User: The target is L-threonylcarbamoyladenylate synthase from unclassified Acidobacteriota.

Target sequence: MRSAGCRRPGSLLFVRDSRADPLRGTPRSSVMGMGYSRCRTPGYRRNPDVQQIQHIDPHGPDPVVIDRAAALLRAGELVAYPTETFYGLAGDPLNPEAVELIFAAKERPDRMALPLIAADREAVRSAVHEFSDSAERLAAALWPGALTLVLPASPALSPRLLGGGQTVGIRISPHAVALALARAFGSAIVATSANRSGQPAPMTAAEVRVALGGHVSLVLDGGPTRGGQASTVLDLTLNPPRLVRSGAVPVSVVEQVLGRRVT

Starting nanobody, numbered sequentially like the target: EVQLVESGGGLVQPGGSLRLSCAASGFSFDYYAMSWVRQAPGKGLEWVATISPSSSTIDYVDSVKGRFTISRDNAKKSLYLQMNSLRAEDTAVYYCARYNRLINSFPYRGQGTLVTVSS

The two are predicted to dock like this:
Amino acid sequence: MRSAGCRRPGSLLFVRDSRADPLRGTPRSSVMGMGYSRCRTPGYRRNPDVQQIQHIDPHGPDPVVIDRAAALLRAGELVAYPTETFYGLAGDPLNPEAVELIFAAKERPDRMALPLIAADREAVRSAVHEFSDSAERLAAALWPGALTLVLPASPALSPRLLGGGQTVGIRISPHAVALALARAFGSAIVATSANRSGQPAPMTAAEVRVALGGHVSLVLDGGPTRGGQASTVLDLTLNPPRLVRSGAVPVSVVEQVLGRRVT
Amino acid sequence: EVQLVESGGGLVQPGGSLRLSCAASGFSFDYYAMSWVRQAPGKGLEWVATISPSSSTIDYVDSVKGRFTISRDNAKKSLYLQMNSLRAEDTAVYYCARYNRLINSFPYRGQGTLVTVSS
Repeated sequence: MRSAGCRRPGSLLFVRDSRADPLRGTPRSSVMGMGYSRCRTPGYRRNPDVQQIQHIDPHGPDPVVIDRAAALLRAGELVAYPTETFYGLAGDPLNPEAVELIFAAKERPDRMALPLIAADREAVRSAVHEFSDSAERLAAALWPGALTLVLPASPALSPRLLGGGQTVGIRISPHAVALALARAFGSAIVATSANRSGQPAPMTAAEVRVALGGHVSLVLDGGPTRGGQASTVLDLTLNPPRLVRSGAVPVSVVEQVLGRRVT
Repeated sequence: EVQLVESGGGLVQPGGSLRLSCAASGFSFDYYAMSWVRQAPGKGLEWVATISPSSSTIDYVDSVKGRFTISRDNAKKSLYLQMNSLRAEDTAVYYCARYNRLINSFPYRGQGTLVTVSS
């Protein structure tokens, strides 16, 4: 049986402040520019015929494969991709329906915000409202790297992404596939681990398929990731900064860069 | 450093054609979606067209559909706009820009090239 999906391959309706942009979403009452899937199905797609694993060179990803993955994201679908730690689950952070699909696929608590990966500092600045001096120091020293900074969110981001708050976690990943996908998509992408909450984070495309099955339309197989600890999460919206999660970047390194302790 | 240099503008009669070029350097051009935007005299920036990294997704503002063609050559790090059947309302400074879904100002754009459509 063929699965009928809500698809707009590569041609999304985009609107900002009355200007048309085919790679951005239609205007919504609360945010600038939104891309929305017209799929009425609850956030789950369980159809083996539409779930694909696509090989990709982790050091020189093929722009054609990346562009197809980015088009799926713009259509409101989910893509799994490798990062420097684990496989991540991407969705359009501007599309509340795509964000809801991520929460459903992971069985993630409603109040837990979703972190982002950006390709460069321009993409970071467009996703956050303010980039503090402390953020600048940490980014200069530790990005690209497995350090997620929690910063004031841009109003363009979906409120659901933020878990009802006003802050967002973001990092610049050193992984070529993650960077290429964010570049082609044209903004930061969601960067939560590609697993059900409470289960081990996947390090291979095969583990992603086992963990998430038909919830993901495409898995970009860049080979095994390094694993180990997830990204360190530091909340820079508080004074003093708060360590939200210990991770791959040691807290002592964070404190050395800042010249102060974190709580 | 991101650099985008537009060329190919000029004065043309209504119904005429021009081809704009943009040379890109200082970033991974092959992985970015690229746009043409324009600014008519006394007006704000208007999006014209966008092309995805592999050229698999292309779209245009309605007023130029069927007349303008966006293309790219990733080997040459170049973006193009073929403009046919030009009209007076197409008079503007045209900018080559990196696409960004969250920013309406297109901060990574070149200096622009002037297109004047006049009898």

Every structure and binding effect here is computed, not measured.

What do p.Ala33Ile and p.Tyr99Phe do to the nanobody? Its CDR1 Ala33 grazes target Arg183 and Ala184, while CDR3 Tyr99 touches target Asp21, Leu23 and Gly186 and hydrogen-bonds to Leu23's backbone.

Reply: The pair is predicted to improve binding and becomes the parent for subsequent replacements. Ile33 meets target Leu12 and Ala184, and Phe99 meets Leu12 and Phe14. Added hydrophobic contact may explain the gain.

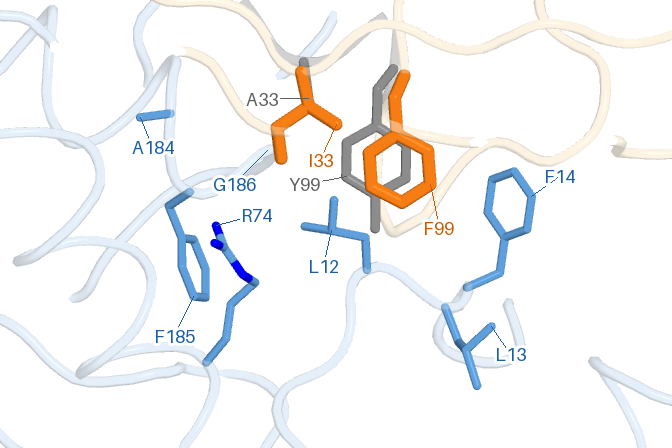
Replacements p.Ala33Ile and p.Tyr99Phe, old side chains gray and new orange, with target Leu12, Phe14 and Ala184 in blue. These views use one predicted model apiece and draw its polar contacts as dashes; the discussion ignores those that don't recur across predictions.

User: What about p.Ser54His with p.Asn100Lys? CDR2 Ser54 hydrogen-bonds to target Asp67 through backbone and side chain; CDR3 Asn100 brushes target Glu122 and Ser126.

Reply: This variant is predicted to impair binding greatly. No reliable pose emerges, so crowding of Asp67 by histidine is only a guess.

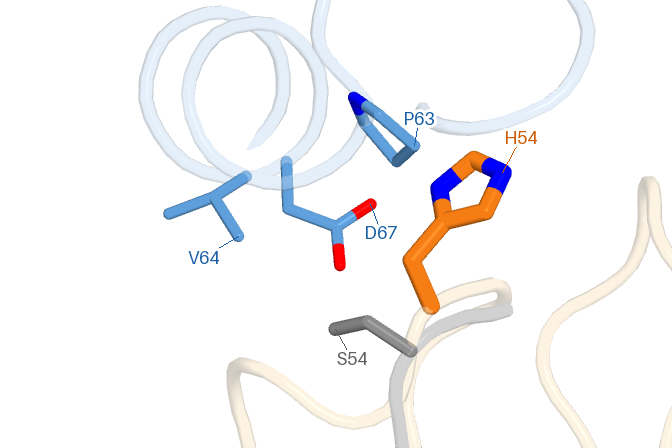
Replacement p.Ser54His with target Pro63, Val64 and Asp67.

User: And p.Tyr31Leu with p.Phe99Met? CDR1 Tyr31 lies against target Pro61, Pro63, Ile66, Ala180 and Arg183, hydrogen-bonding to Pro61's backbone. Phe99 touches target Leu12 and Phe14.

Reply: Together they are predicted to impair binding severely. The nanobody cannot be placed confidently, and losing either aromatic ring could be responsible.

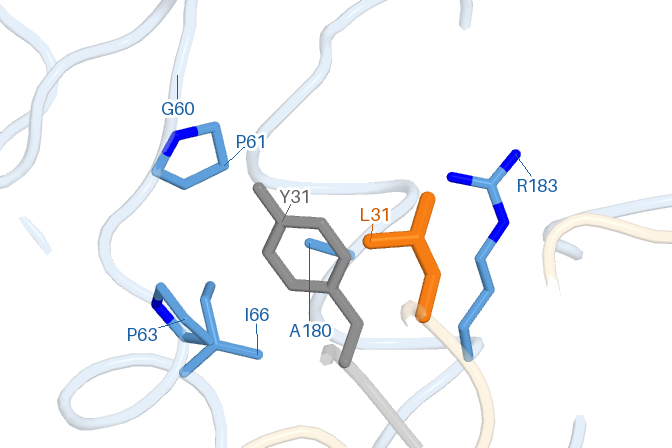
Replacement p.Tyr31Leu with target Pro61, Pro63 and Arg183.

User: Suppose those same residues take p.Tyr31Phe and p.Phe99Tyr?

Reply: That too is predicted to impair binding greatly. Phe31 keeps most contacts but loses target Pro61, while Tyr99 moves to target Asp21, Leu23 and Arg24. Either the missing Pro61 bond or the departure from Leu12 and Phe14 may matter.

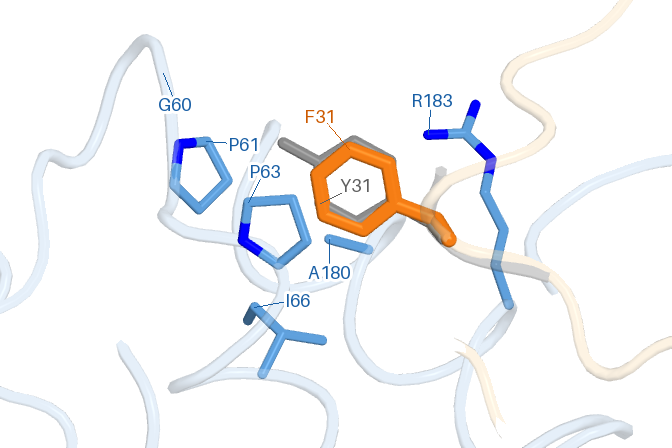
Replacement p.Tyr31Phe with target Pro61, Ile66 and Arg183.

User: How do p.Ser52Asn and p.Thr57Leu fare in CDR2? Ser52 hydrogen-bonds to target Asp67, and Thr57 touches target Leu12.

Reply: They are predicted to impair binding sharply. Asn52 only skims target Asp67, Leu57 hardly reaches target Arg74, and nanobody Ser56 loses its Asp67 bond. The hydroxyl network around that carboxylate seems easily disrupted.

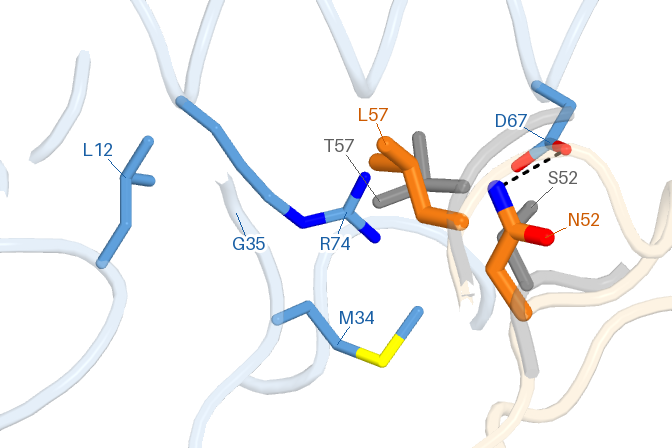
Replacements p.Ser52Asn and p.Thr57Leu with target Leu12, Asp67 and Arg74.

User: What of p.Pro53Gly and p.Ile103Thr? CDR2 Pro53 rests against target Asp67 and Ala184, and CDR3 Ile103 against target Glu122 and Ser126.

Reply: This combination is predicted to improve binding, making it the new parent. Gly53 hydrogen-bonds through its backbone to target Asp67, and Thr103 just grazes target Ser126. Nanobody Asn100 and Pro107 now engage target Glu122. Glycine supplies the backbone NH that proline lacks, which may help, though CDR3's rearrangement could contribute too.

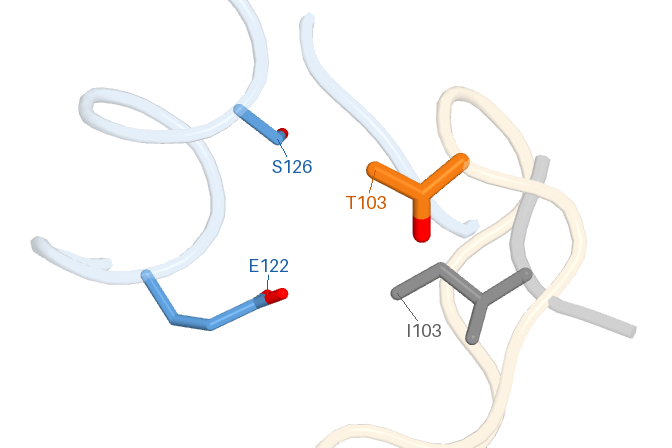
Replacement p.Ile103Thr with target Glu122 and Ser126.

User: And p.Tyr32Leu with p.Asn104Asp? CDR1 Tyr32 hydrogen-bonds to target Asp120 and leans on Arg183; CDR3 Asn104 brushes target Val31.

Reply: These are predicted to impair binding greatly. Leu32 retains target Arg183 but cannot bond to Asp120, and Asp104 merely skims target Ser30. The lost bond is a plausible cause, as is the added charge.

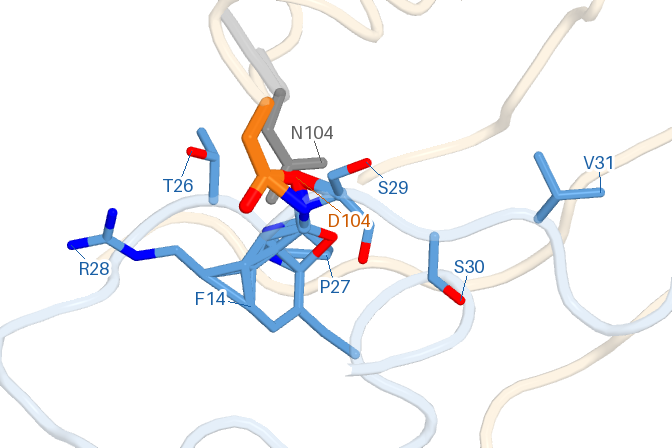
Replacement p.Asn104Asp with target Arg28, Ser30 and Val31.

User: What happens with p.Tyr31Phe and p.Gly53Ala? Tyr31 still bonds to target Pro61, and Gly53 to target Asp67.

Reply: Predicted binding is essentially unchanged, and the parent stays. Phe31 loses only target Pro61, while Ala53 contacts Asp67 without the hydrogen bond. The tyrosine hydroxyl thus looks dispensable here. That points to p.Phe99Tyr in the earlier Phe31 variant, although the parents differ.

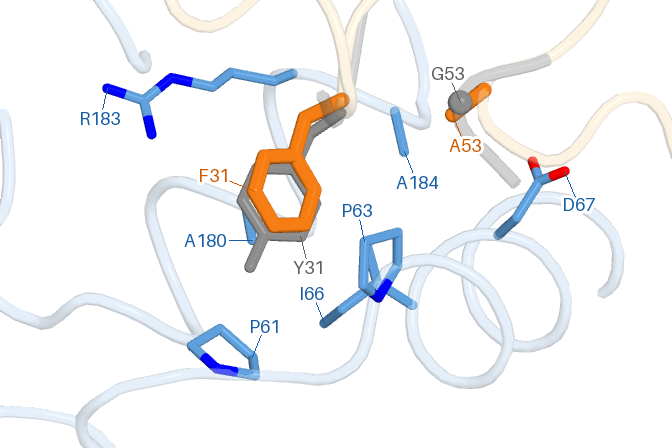
Replacements p.Tyr31Phe and p.Gly53Ala with target Pro61, Asp67 and Arg183.

User: How about p.Tyr31Leu, in that patch around target Pro63, with p.Ser56Tyr? CDR2 Ser56 hydrogen-bonds to target Asp67.

Reply: The variant is predicted to impair binding severely. Leu31 keeps only target Pro63 and Arg183, and Tyr56 touches target Asp67 and Arg68 without the bond. Leucine probably fills the patch less well than a ring, but either replacement could be costly.

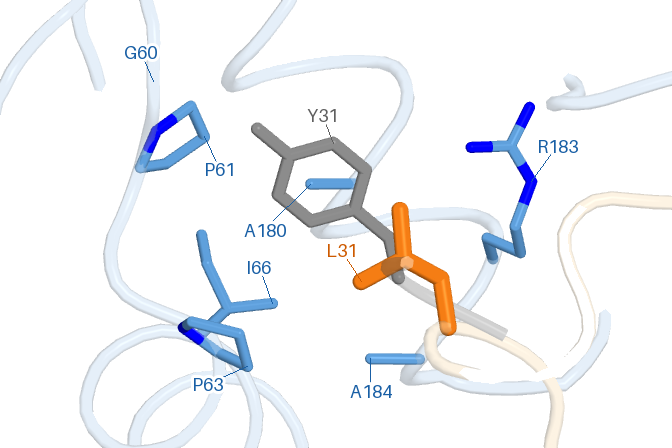
Replacement p.Tyr31Leu with target Pro63, Ile66 and Arg183.

User: And p.Asp59Asn with p.Arg98Gln? CDR2 Asp59 has no lasting contact, while CDR3 Arg98 forms a salt bridge with target Asp120.

Reply: The two are predicted to impair binding. Asn59 bonds to target Pro22's backbone and touches Arg24, but Gln98 finds no stable partner, and nanobody Asn100 releases target Glu122. The new contacts apparently cannot offset these losses.

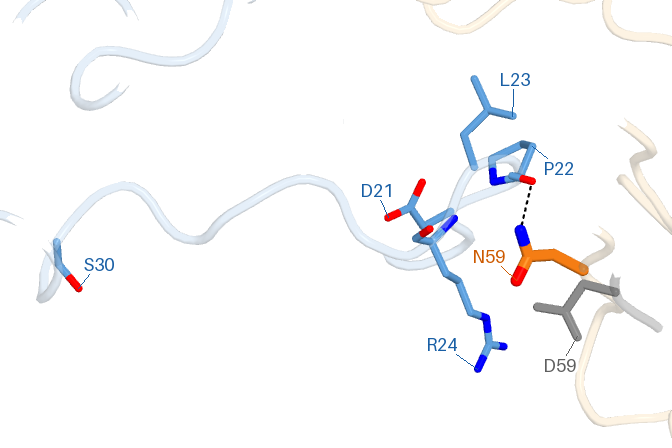
Replacement p.Asp59Asn with target Pro22 and Arg24.

User: What do p.Arg101Lys and p.Phe106Tyr do in CDR3? Arg101 forms a salt bridge with target Asp92, touches Arg74, Phe185 and Gly186, and bonds backbone to backbone with Gly186. Phe106 makes no consistent contact.

Reply: They leave predicted binding about the same, so neither is kept. Lys101 preserves those partners except target Arg74, and Tyr106 reaches target Val15. Either positive side chain seems able to serve Asp92.

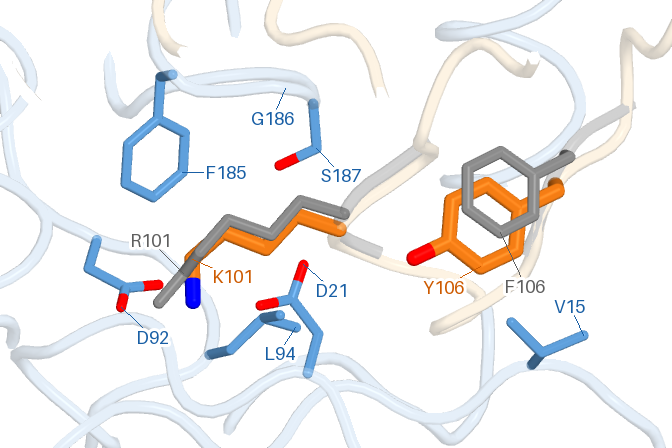
Replacements p.Arg101Lys and p.Phe106Tyr with target Val15, Asp92 and Gly186.

User: What about p.Tyr32Asn and p.Ser105Leu? Tyr32 engages target Asp120 and Arg183; CDR3 Ser105 has no regular partner.

Reply: This pairing is predicted to impair binding. Asn32 keeps only target Arg183, and Leu105 gains nothing. Although polar, asparagine is probably too short to reach Asp120.

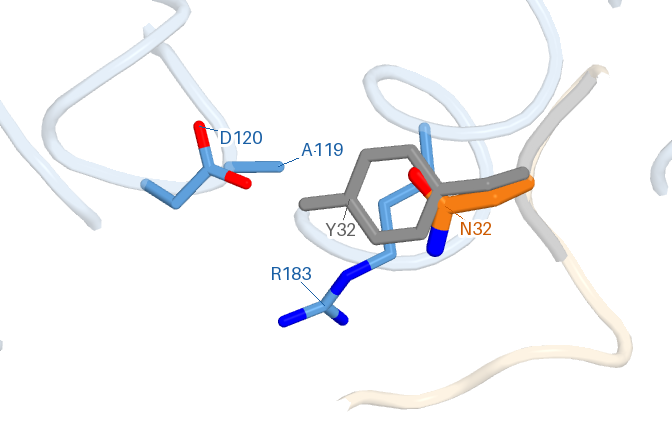
Replacement p.Tyr32Asn with target Asp120 and Arg183.

User: And p.Asn100Phe, with p.Ser105Ala at that unengaged position? Asn100 hydrogen-bonds to target Glu122 and Ser126.

Reply: Jointly they are predicted to impair binding greatly. Phe100 touches both target residues but bonds to neither, Ala105 stays unengaged, and nanobody Ser56 loses its bond to target Asp67. A nonpolar ring likely suits these polar partners poorly.

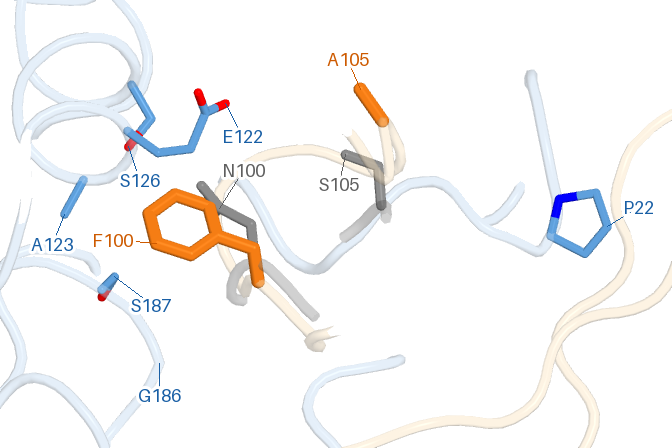
Replacements p.Asn100Phe and p.Ser105Ala with target Glu122 and Ser126.

User: How do p.Ile33Trp and p.Pro107His fare? Ile33 sits against target Ala184, and CDR3 Pro107 against target Glu122.

Reply: They are predicted to impair binding severely. Extra bulk may be the problem, but there is no trustworthy pose to show it.

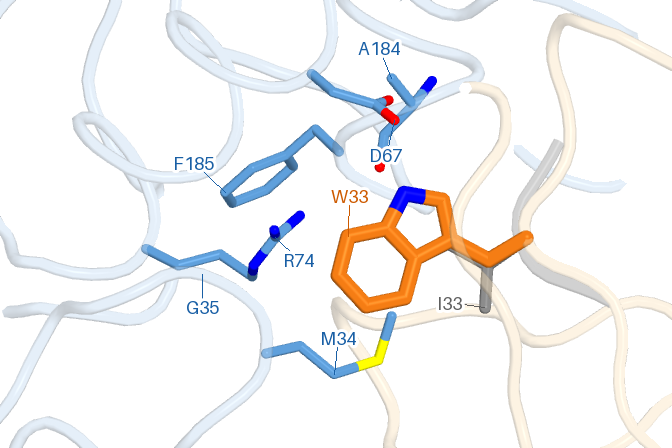
Replacement p.Ile33Trp, laid onto the parent's pose, with target Asp67, Ala184 and Phe185.

User: What of p.Arg98Phe with p.Thr103Gly? Arg98 pairs with target Asp120, and Thr103 grazes target Ser126.

Reply: This variant is predicted to impair binding greatly. Its placement is uncertain, though losing the salt bridge would fit the result with Gln98.

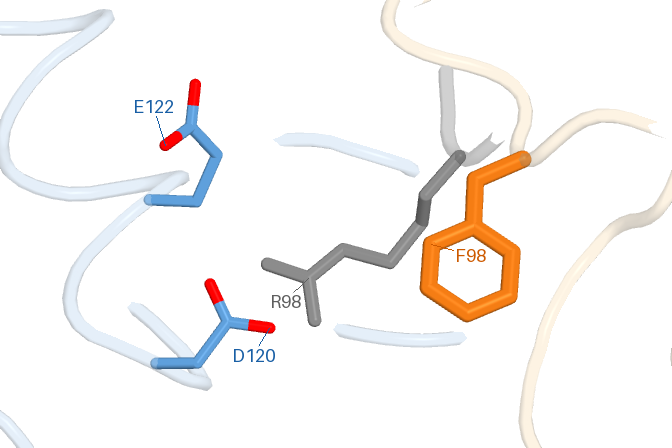
Replacement p.Arg98Phe with target Asp120 and Glu122.

User: Which design is best overall, and what does this target want?

Reply: The parent carrying p.Ala33Ile, p.Pro53Gly, p.Tyr99Phe and p.Ile103Thr is predicted to bind far better than the starting nanobody, with a confidently modelled interface.

Its sequence: EVQLVESGGGLVQPGGSLRLSCAASGFSFDYYIMSWVRQAPGKGLEWVATISGSSSTIDYVDSVKGRFTISRDNAKKSLYLQMNSLRAEDTAVYYCARFNRLTNSFPYRGQGTLVTVSS

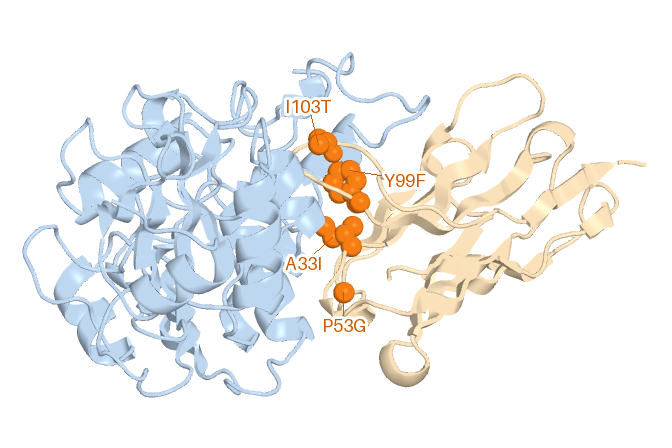
The whole final complex, target pale blue and nanobody pale orange, with side chains that differ from the start as orange spheres.

Because the replacements come in pairs, preferences at single positions are inferences. In CDR1, the predictions favor an aromatic ring at 31 against target Pro63, Ile66 and Ala180, Tyr32 reaching target Asp120, and a medium-sized hydrophobic residue at 33 beside target Ala184. In CDR2, they favor small hydrogen-bond donors around target Asp67: serines at 52, 54 and 56, plus the backbone of Gly53, where alanine also seems tolerated.

In CDR3, they favor Arg98 for target Asp120, Asn100 for target Glu122 and Ser126, and arginine or lysine at 101 for target Asp92. Phe99 and Thr103 belong to the favored design, although its contacts give neither a clear role.

The predictions argue against leucine at 31, shorter side chains at 32, an uncharged residue at 98, and added bulk at 33, at 100 or among the CDR2 serines.